The target is a bacterial histone family DNA-binding protein: MNKTQFIRELQRELGNDVTSRQAEHALNAVLETIARAVRRRSLVKFRGFGTFRVKRRRARIVRHPENGGRLLVHESKTMKFRPSSLLWKE

The starting minibinder is: HDDDADARIAATVRWLPARFARIVRRIRRRLPYLSRPLRRRVLARLARLRRQVRRGAKERDPVDLLMVVIAVHRLERRVRRAVRRRRGGGGDDQ

Predicted starting complex, target first:
Amino acid sequence: MNKTQFIRELQRELGNDVTSRQAEHALNAVLETIARAVRRRSLVKFRGFGTFRVKRRRARIVRHPENGGRLLVHESKTMKFRPSSLLWKE
Amino acid sequence: HDDDADARIAATVRWLPARFARIVRRIRRRLPYLSRPLRRRVLARLARLRRQVRRGAKERDPVDLLMVVIAVHRLERRVRRAVRRRRGGGGDDQ
Repeated sequence: MNKTQFIRELQRELGNDVTSRQAEHALNAVLETIARAVRRRSLVKFRGFGTFRVKRRRARIVRHPENGGRLLVHESKTMKFRPSSLLWKE
Repeated sequence: HDDDADARIAATVRWLPARFARIVRRIRRRLPYLSRPLRRRVLARLARLRRQVRRGAKERDPVDLLMVVIAVHRLERRVRRAVRRRRGGGGDDQ
């Protein structure tokens, strides 16, 4: 399913007098809000859907396991999604 | 651009509660044509959805607002179908 197909399905769910433009505008607002949340927070939960977990690692100096020298580990982020058990219910 | 995204979010947060209110008015016009038990269930559901839309508007949360509008539109479809069943039986004069 691509974005265009999703917008048509969303339009049907919102009602017969909602235009595809209105549905697209609402979808984009939702996606932007989610993007901002995961950039700022370590946990973003949507009941019945799932949880985005963001782990942030700070830049740090550690010992190299092979030679004991100093090694700079750069800042990084990882993200995992855990579906709610309710997501799979028919 | 961030300004464009802010404008879309603001417009959506304004639009969805207005649409919720419009759908609720359409449902309320049909309440007298429902059986008393069904009318009570519909009113209870509307009360829960209204709390959710108020929270989503206060938090400026387009995700919650979108979900609530979808839910109330599904409720409207159920109400319209129930009203058609009571009316669609046709008069004896048909």

All structures and mutation effects here are computed predictions, not measurements.

Would you keep the binder's Ala5→His/Ile9→Phe/Leu66→Lys/Arg77→Tyr variant or drop it?

Prediction: Drop it; modelled binding suffers greatly, and no reliable pose emerges. Leu66, in the binder's third helix, normally rests against target Leu10, Leu14 and Val30. Burying a charge among those hydrophobic residues is probably costly, though the other mutations may contribute.

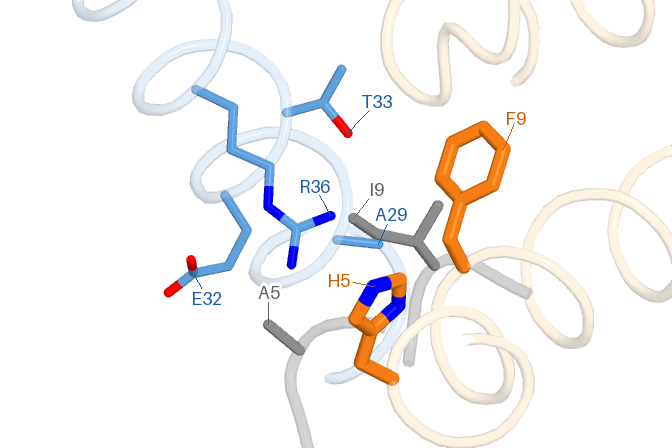
Ala5→His/Ile9→Phe overlaid on the earlier pose, with old side chains gray, new ones orange, and target Ala29, Glu32, Thr33 and Arg36 blue. Each close-up shows one of several predicted models, with close polar atoms joined by dashes; the description keeps to bonds found in a majority of the models.

Does Leu66→Met make this a better binder?

Prediction: Yes, binding is expected to improve, and this becomes the running best. Methionine keeps target Leu10 and Val30 and trades Leu14 for Ala26, suggesting that a flexible nonpolar chain fits well. Binder Trp15 also gains target Leu14 and Ala26, while binder Arg22 forms a salt bridge with target Asp17.

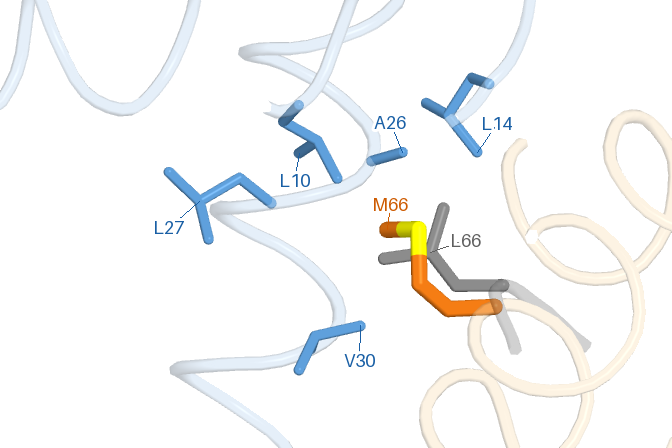
Leu66→Met among target Leu10, Leu14, Ala26 and Val30.

Is Thr12→Ile/Val63→Ala/Arg74→Met/Arg77→Ala predicted to improve on the running best?

Prediction: No, it is a large step backward, leaving the binder's placement uncertain. Alanine probably cannot fill binder Val63's place against target Val30, Ile34 and Phe46, and methionine cannot reproduce binder Arg74's salt bridge to target Glu13.

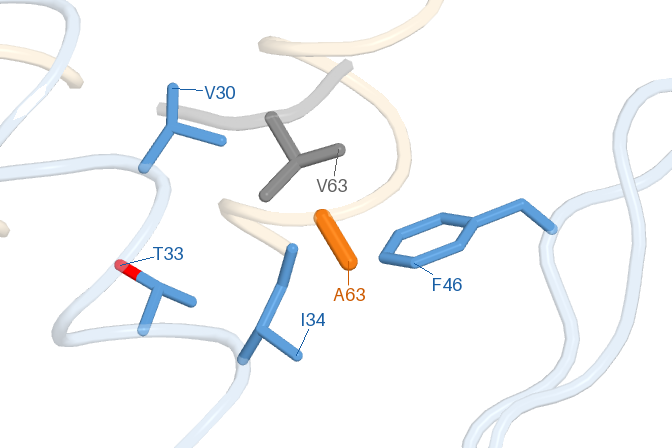
Val63→Ala beside target Val30, Ile34 and Phe46.

So if I introduce Pro62→Tyr, does predicted binding go down?

Prediction: Yes, it drops sharply. Pro62 begins the binder's third helix and nestles against target Val30 and Thr33. Tyrosine meets target Ala29 instead, while binder Ala5 and Arg8 lose their contacts. The large ring seems to shift how the binder sits.

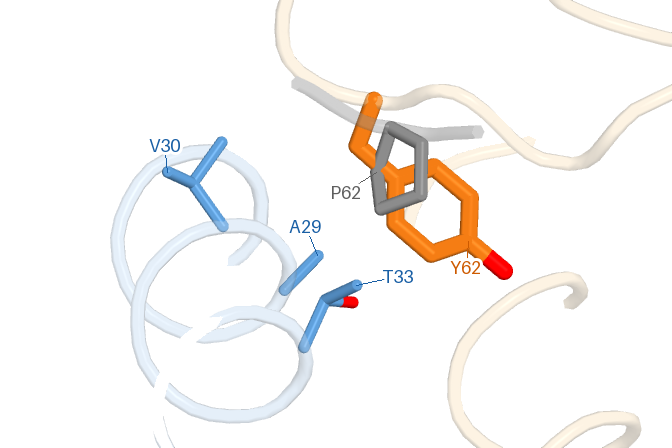
Pro62→Tyr near target Ala29, Val30 and Thr33.

Is the Ala11→Asn/Thr12→Phe/Arg19→Trp/Met66→Pro variant a weaker or stronger partner for the target?

Prediction: Much weaker, it appears, with no dependable modelled complex. Tryptophan lacks the charge that pairs binder Arg19 with target Asp17. Proline removes binder Met66's long hydrophobic side chain and may also distort the third helix.

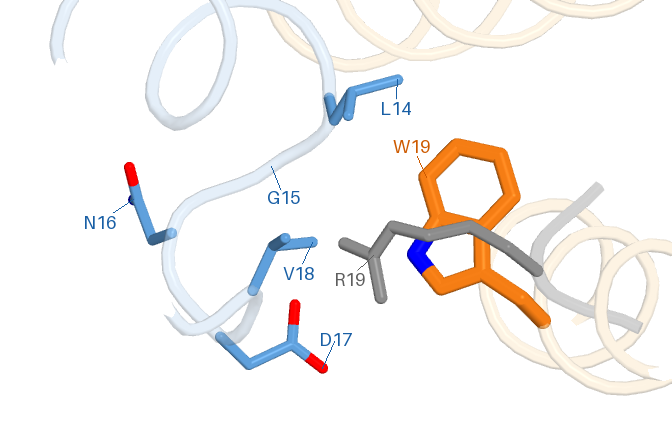
Arg19→Trp overlaid on the earlier pose, near target Leu14, Asp17 and Val18.

What is the effect of Arg8→Lys/Met66→Lys/Met67→Gln/His73→Thr on affinity for the target?

Prediction: Computed affinity decreases greatly, and the pose is unresolved. As in the first trial, lysine at binder position 66 would face hydrophobic target residues. Threonine may also lose the packing of binder His73 against target Glu13, Leu14 and Gly15.

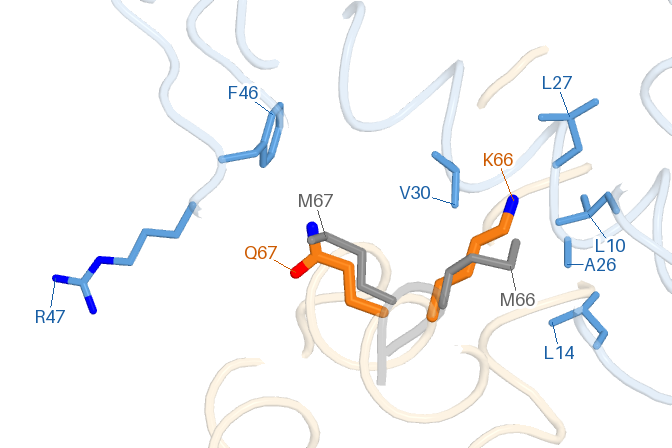
Met66→Lys/Met67→Gln overlaid on the earlier pose, near target Leu10, Val30 and Arg47.

Would you keep the Arg8→Lys/Leu16→Glu/Met67→Pro/Ile70→Leu variant or drop it?

Prediction: Drop it; expected binding suffers badly, and no clear docking arrangement appears. Binder Met67 only grazes target Arg47, but a proline there could disrupt the helix that presents Met66 and Ile70 to the target.

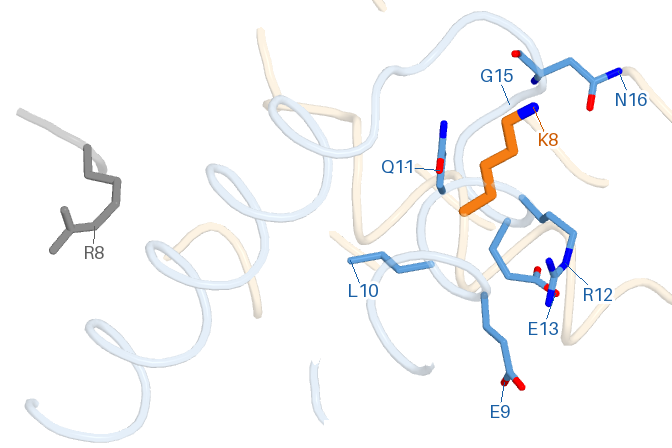
Arg8→Lys overlaid on the earlier pose, with target Glu9, Arg12 and Glu13.

Does Asp6→Ala/Arg8→Glu/Leu16→Ala/Met67→Phe make this a better binder?

Prediction: No, a far worse one, whose position cannot be modelled reliably. Alanine cannot form binder Asp6's salt bridge to target Arg36, and binder Arg8, which lies against target His25, has its charge reversed. Either change could loosen the binder's first helix.

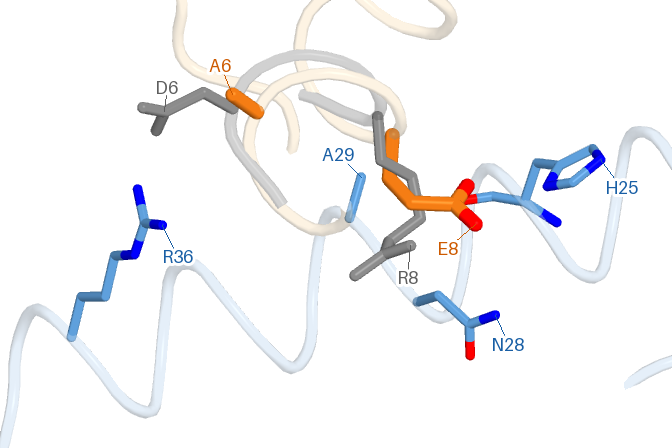
Asp6→Ala/Arg8→Glu near target His25, Asn28 and Arg36.

Is Asp6→Tyr/Arg8→Ser/Val63→Ile/His73→Lys predicted to improve on the running best?

Prediction: No, it is a major step backward, without a trustworthy pose. The charge that pairs with target Arg36 is again removed, and isoleucine may crowd the site formed by target Val30, Ile34 and Phe46. This trial cannot separate those effects.

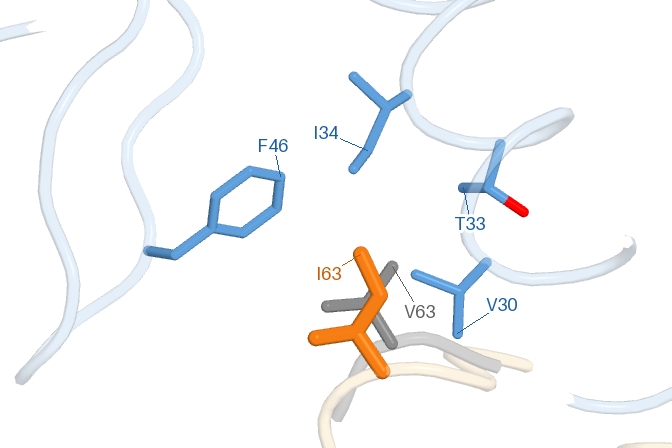
Val63→Ile beside target Val30, Ile34 and Phe46.

So if I introduce Arg19→Gln/Arg22→Lys/Asp61→Asn/Val79→Leu, does predicted binding go down?

Prediction: No, it goes up, and all four mutations join Met66 in the running best. Binder Gln19 keeps the hydrogen bond to target Leu14's backbone and the packing against Val18, while a hydrogen bond replaces the salt bridge to Asp17. Binder Lys22 still pairs with that aspartate, and Asn61 and Leu79 make no lasting target contact. Such similar contacts leave the gain unexplained.

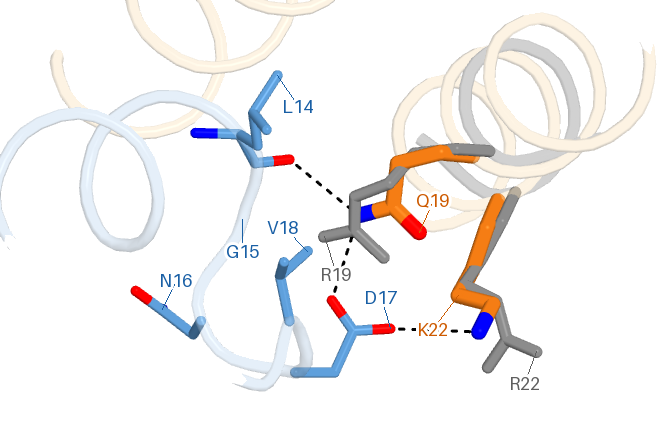
Arg19→Gln/Arg22→Lys beside target Leu14, Asp17 and Val18.

Is the Leu16→Tyr/Gln19→Glu/Val63→Trp/Met67→Gln variant a weaker or stronger partner?

Prediction: Far weaker, as modelled. Binder Glu19 loses glutamine's hydrogen bonds and brings a negative charge close to target Asp17, probably repelling it. Binder Trp63 reaches target Phe49 but gives up Ile34, and binder Arg8 and Ile9 both lose target Ala29.

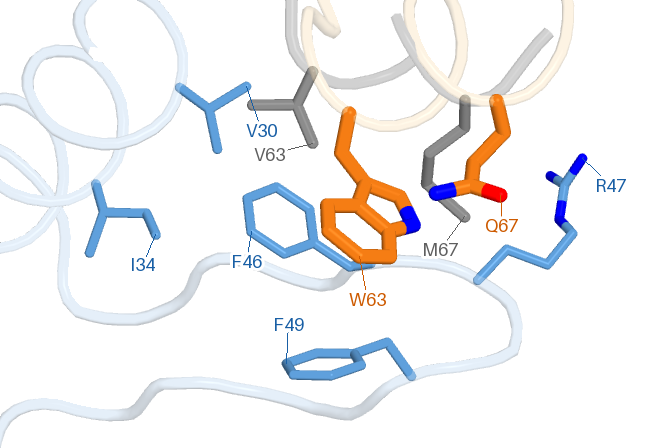
Val63→Trp/Met67→Gln near target Ile34, Phe46, Arg47 and Phe49.

How does Trp15→Phe affect affinity for the target?

Prediction: There is no discernible effect on computed affinity, so Trp15 stays. In the binder's first helix, the smaller ring keeps target Val18 and Gln22 but loses Leu14 and Ala26. Tryptophan's extra reach appears dispensable.

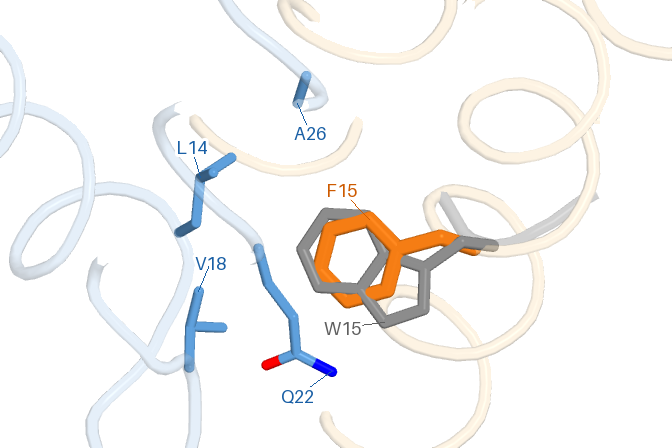
Trp15→Phe among target Leu14, Val18, Gln22 and Ala26.

Would you keep the Asp6→Glu/Arg8→Phe/Leu16→Ile/Arg26→Ala variant or drop it?

Prediction: Drop it; modelled binding suffers heavily, and the binder finds no convincing position. Phenylalanine may fit poorly where binder Arg8 lies along target His25, Asn28 and Ala29. Glutamate preserves binder Asp6's charge, but its length could disturb the pairing with target Arg36.

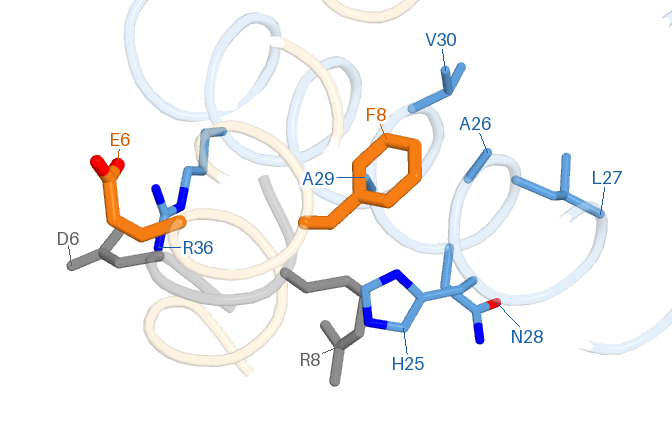
Asp6→Glu/Arg8→Phe overlaid on the earlier pose, near target His25, Asn28, Ala29 and Arg36.

Does Asp3→Ala make this a better binder?

Prediction: No, expected binding is about the same, and Asp3 is retained. Neither side chain at this spot early in the binder's first helix holds a contact with the target, which likely explains the indifference.

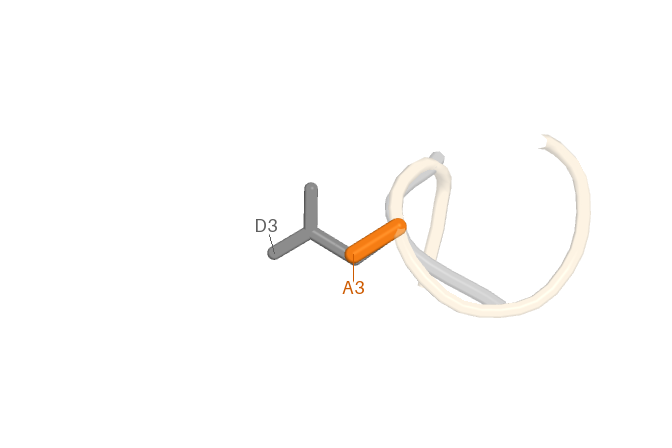
Asp3→Ala, with no target residue close enough to draw.

Is Ala11→Leu/Thr12→Asp/Gln19→Arg/Arg26→Lys predicted to improve on the running best?

Prediction: No, it is a long step backward. Binder Thr12 sits against target Ala26 and Ala29, whereas aspartate meets His25 instead, perhaps because charge suits that nonpolar patch poorly. Binder Arg19 regains its salt bridge to target Asp17, but Lys26 fails to keep the one Arg26 makes.

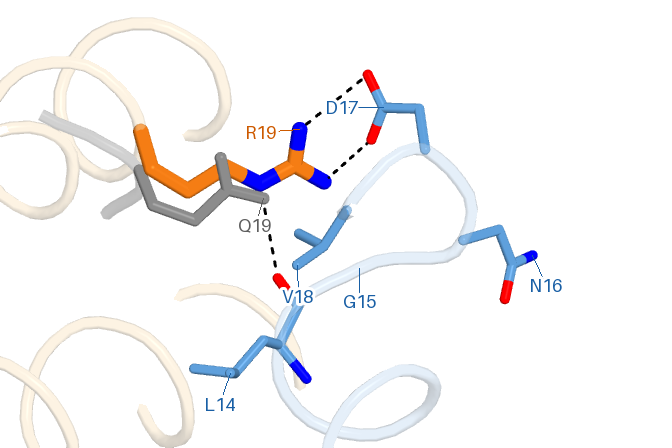
Gln19→Arg beside target Leu14, Asp17 and Val18.

So if I introduce Arg26→Ser, does predicted binding go down?

Prediction: No, it holds roughly steady, and the running best keeps Arg26. Serine gives up the salt bridge to target Asp17, possibly at little cost because binder Gln19 and Lys22 already engage that residue.

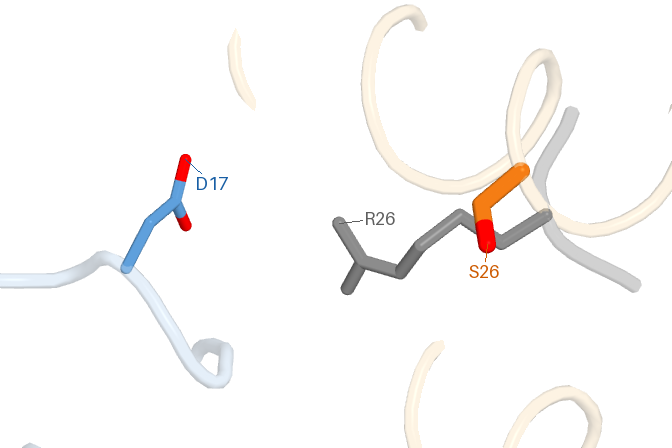
Arg26→Ser with target Asp17.

Is the Asp2→Asn/Ile9→Val/Leu16→Thr/Ile23→Met variant a weaker or stronger partner?

Prediction: Much weaker, it appears from the modelling. Binder Asn2 loses Asp2's backbone hydrogen bond to target Arg36. Binder Val9 still touches target Ala29, but binder Thr12 no longer does, and Trp15 loses target Ala26. Small losses along the first helix may add up.

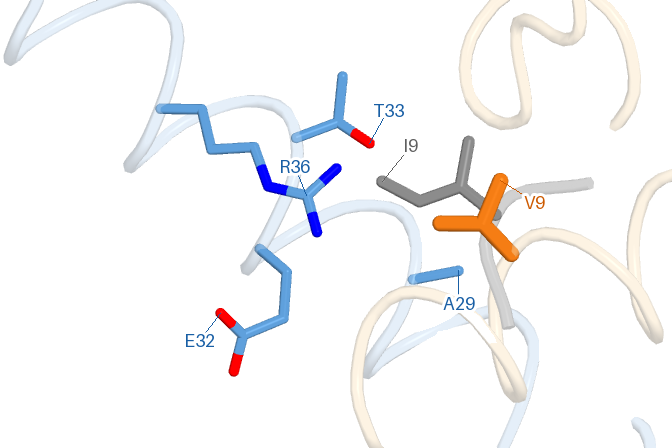
Ile9→Val near target Ala29, Glu32 and Thr33.

The best design overall carries Arg19→Gln/Arg22→Lys/Asp61→Asn/Leu66→Met/Val79→Leu: HDDDADARIAATVRWLPAQFAKIVRRIRRRLPYLSRPLRRRVLARLARLRRQVRRGAKERNPVDLMMVVIAVHRLERRLRRAVRRRRGGGGDDQ

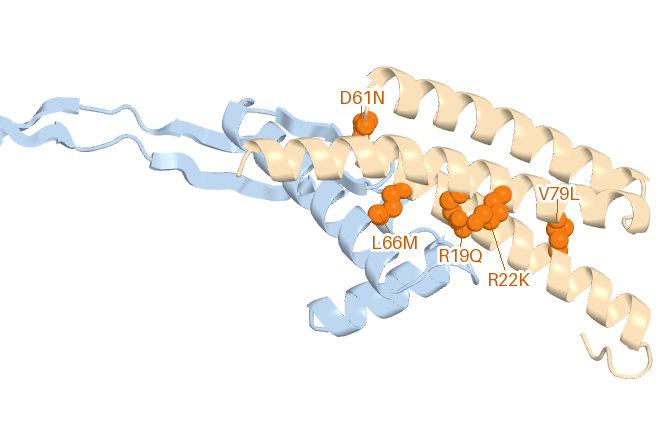
The final complex, with the target pale blue, the binder pale orange and the mutated side chains as orange spheres.

What does this target want from a binder?

The predictions favor nonpolar side chains of modest bulk on the binder's third helix: Met66 against target Leu10, Ala26 and Val30, Val63 against target Val30, Ile34 and Phe46, and Pro62 against target Val30 and Thr33. On the first helix, they favor a small, uncharged Thr12 and accept either tryptophan or phenylalanine at position 15.

Around that core, the favored design offers complementary polar groups: binder Asp6 for target Arg36, binder Gln19 and Lys22 for target Asp17, and binder Arg74 and Arg77 for target Glu13. Binder Asp3 and Arg26 appear replaceable.

The predictions argue directly against tyrosine at binder position 62. Less certainly, since these mutations come in groups, they disfavor lysine at 66, proline at 66 or 67, resizing Val63, and acidic residues at 12 or 19.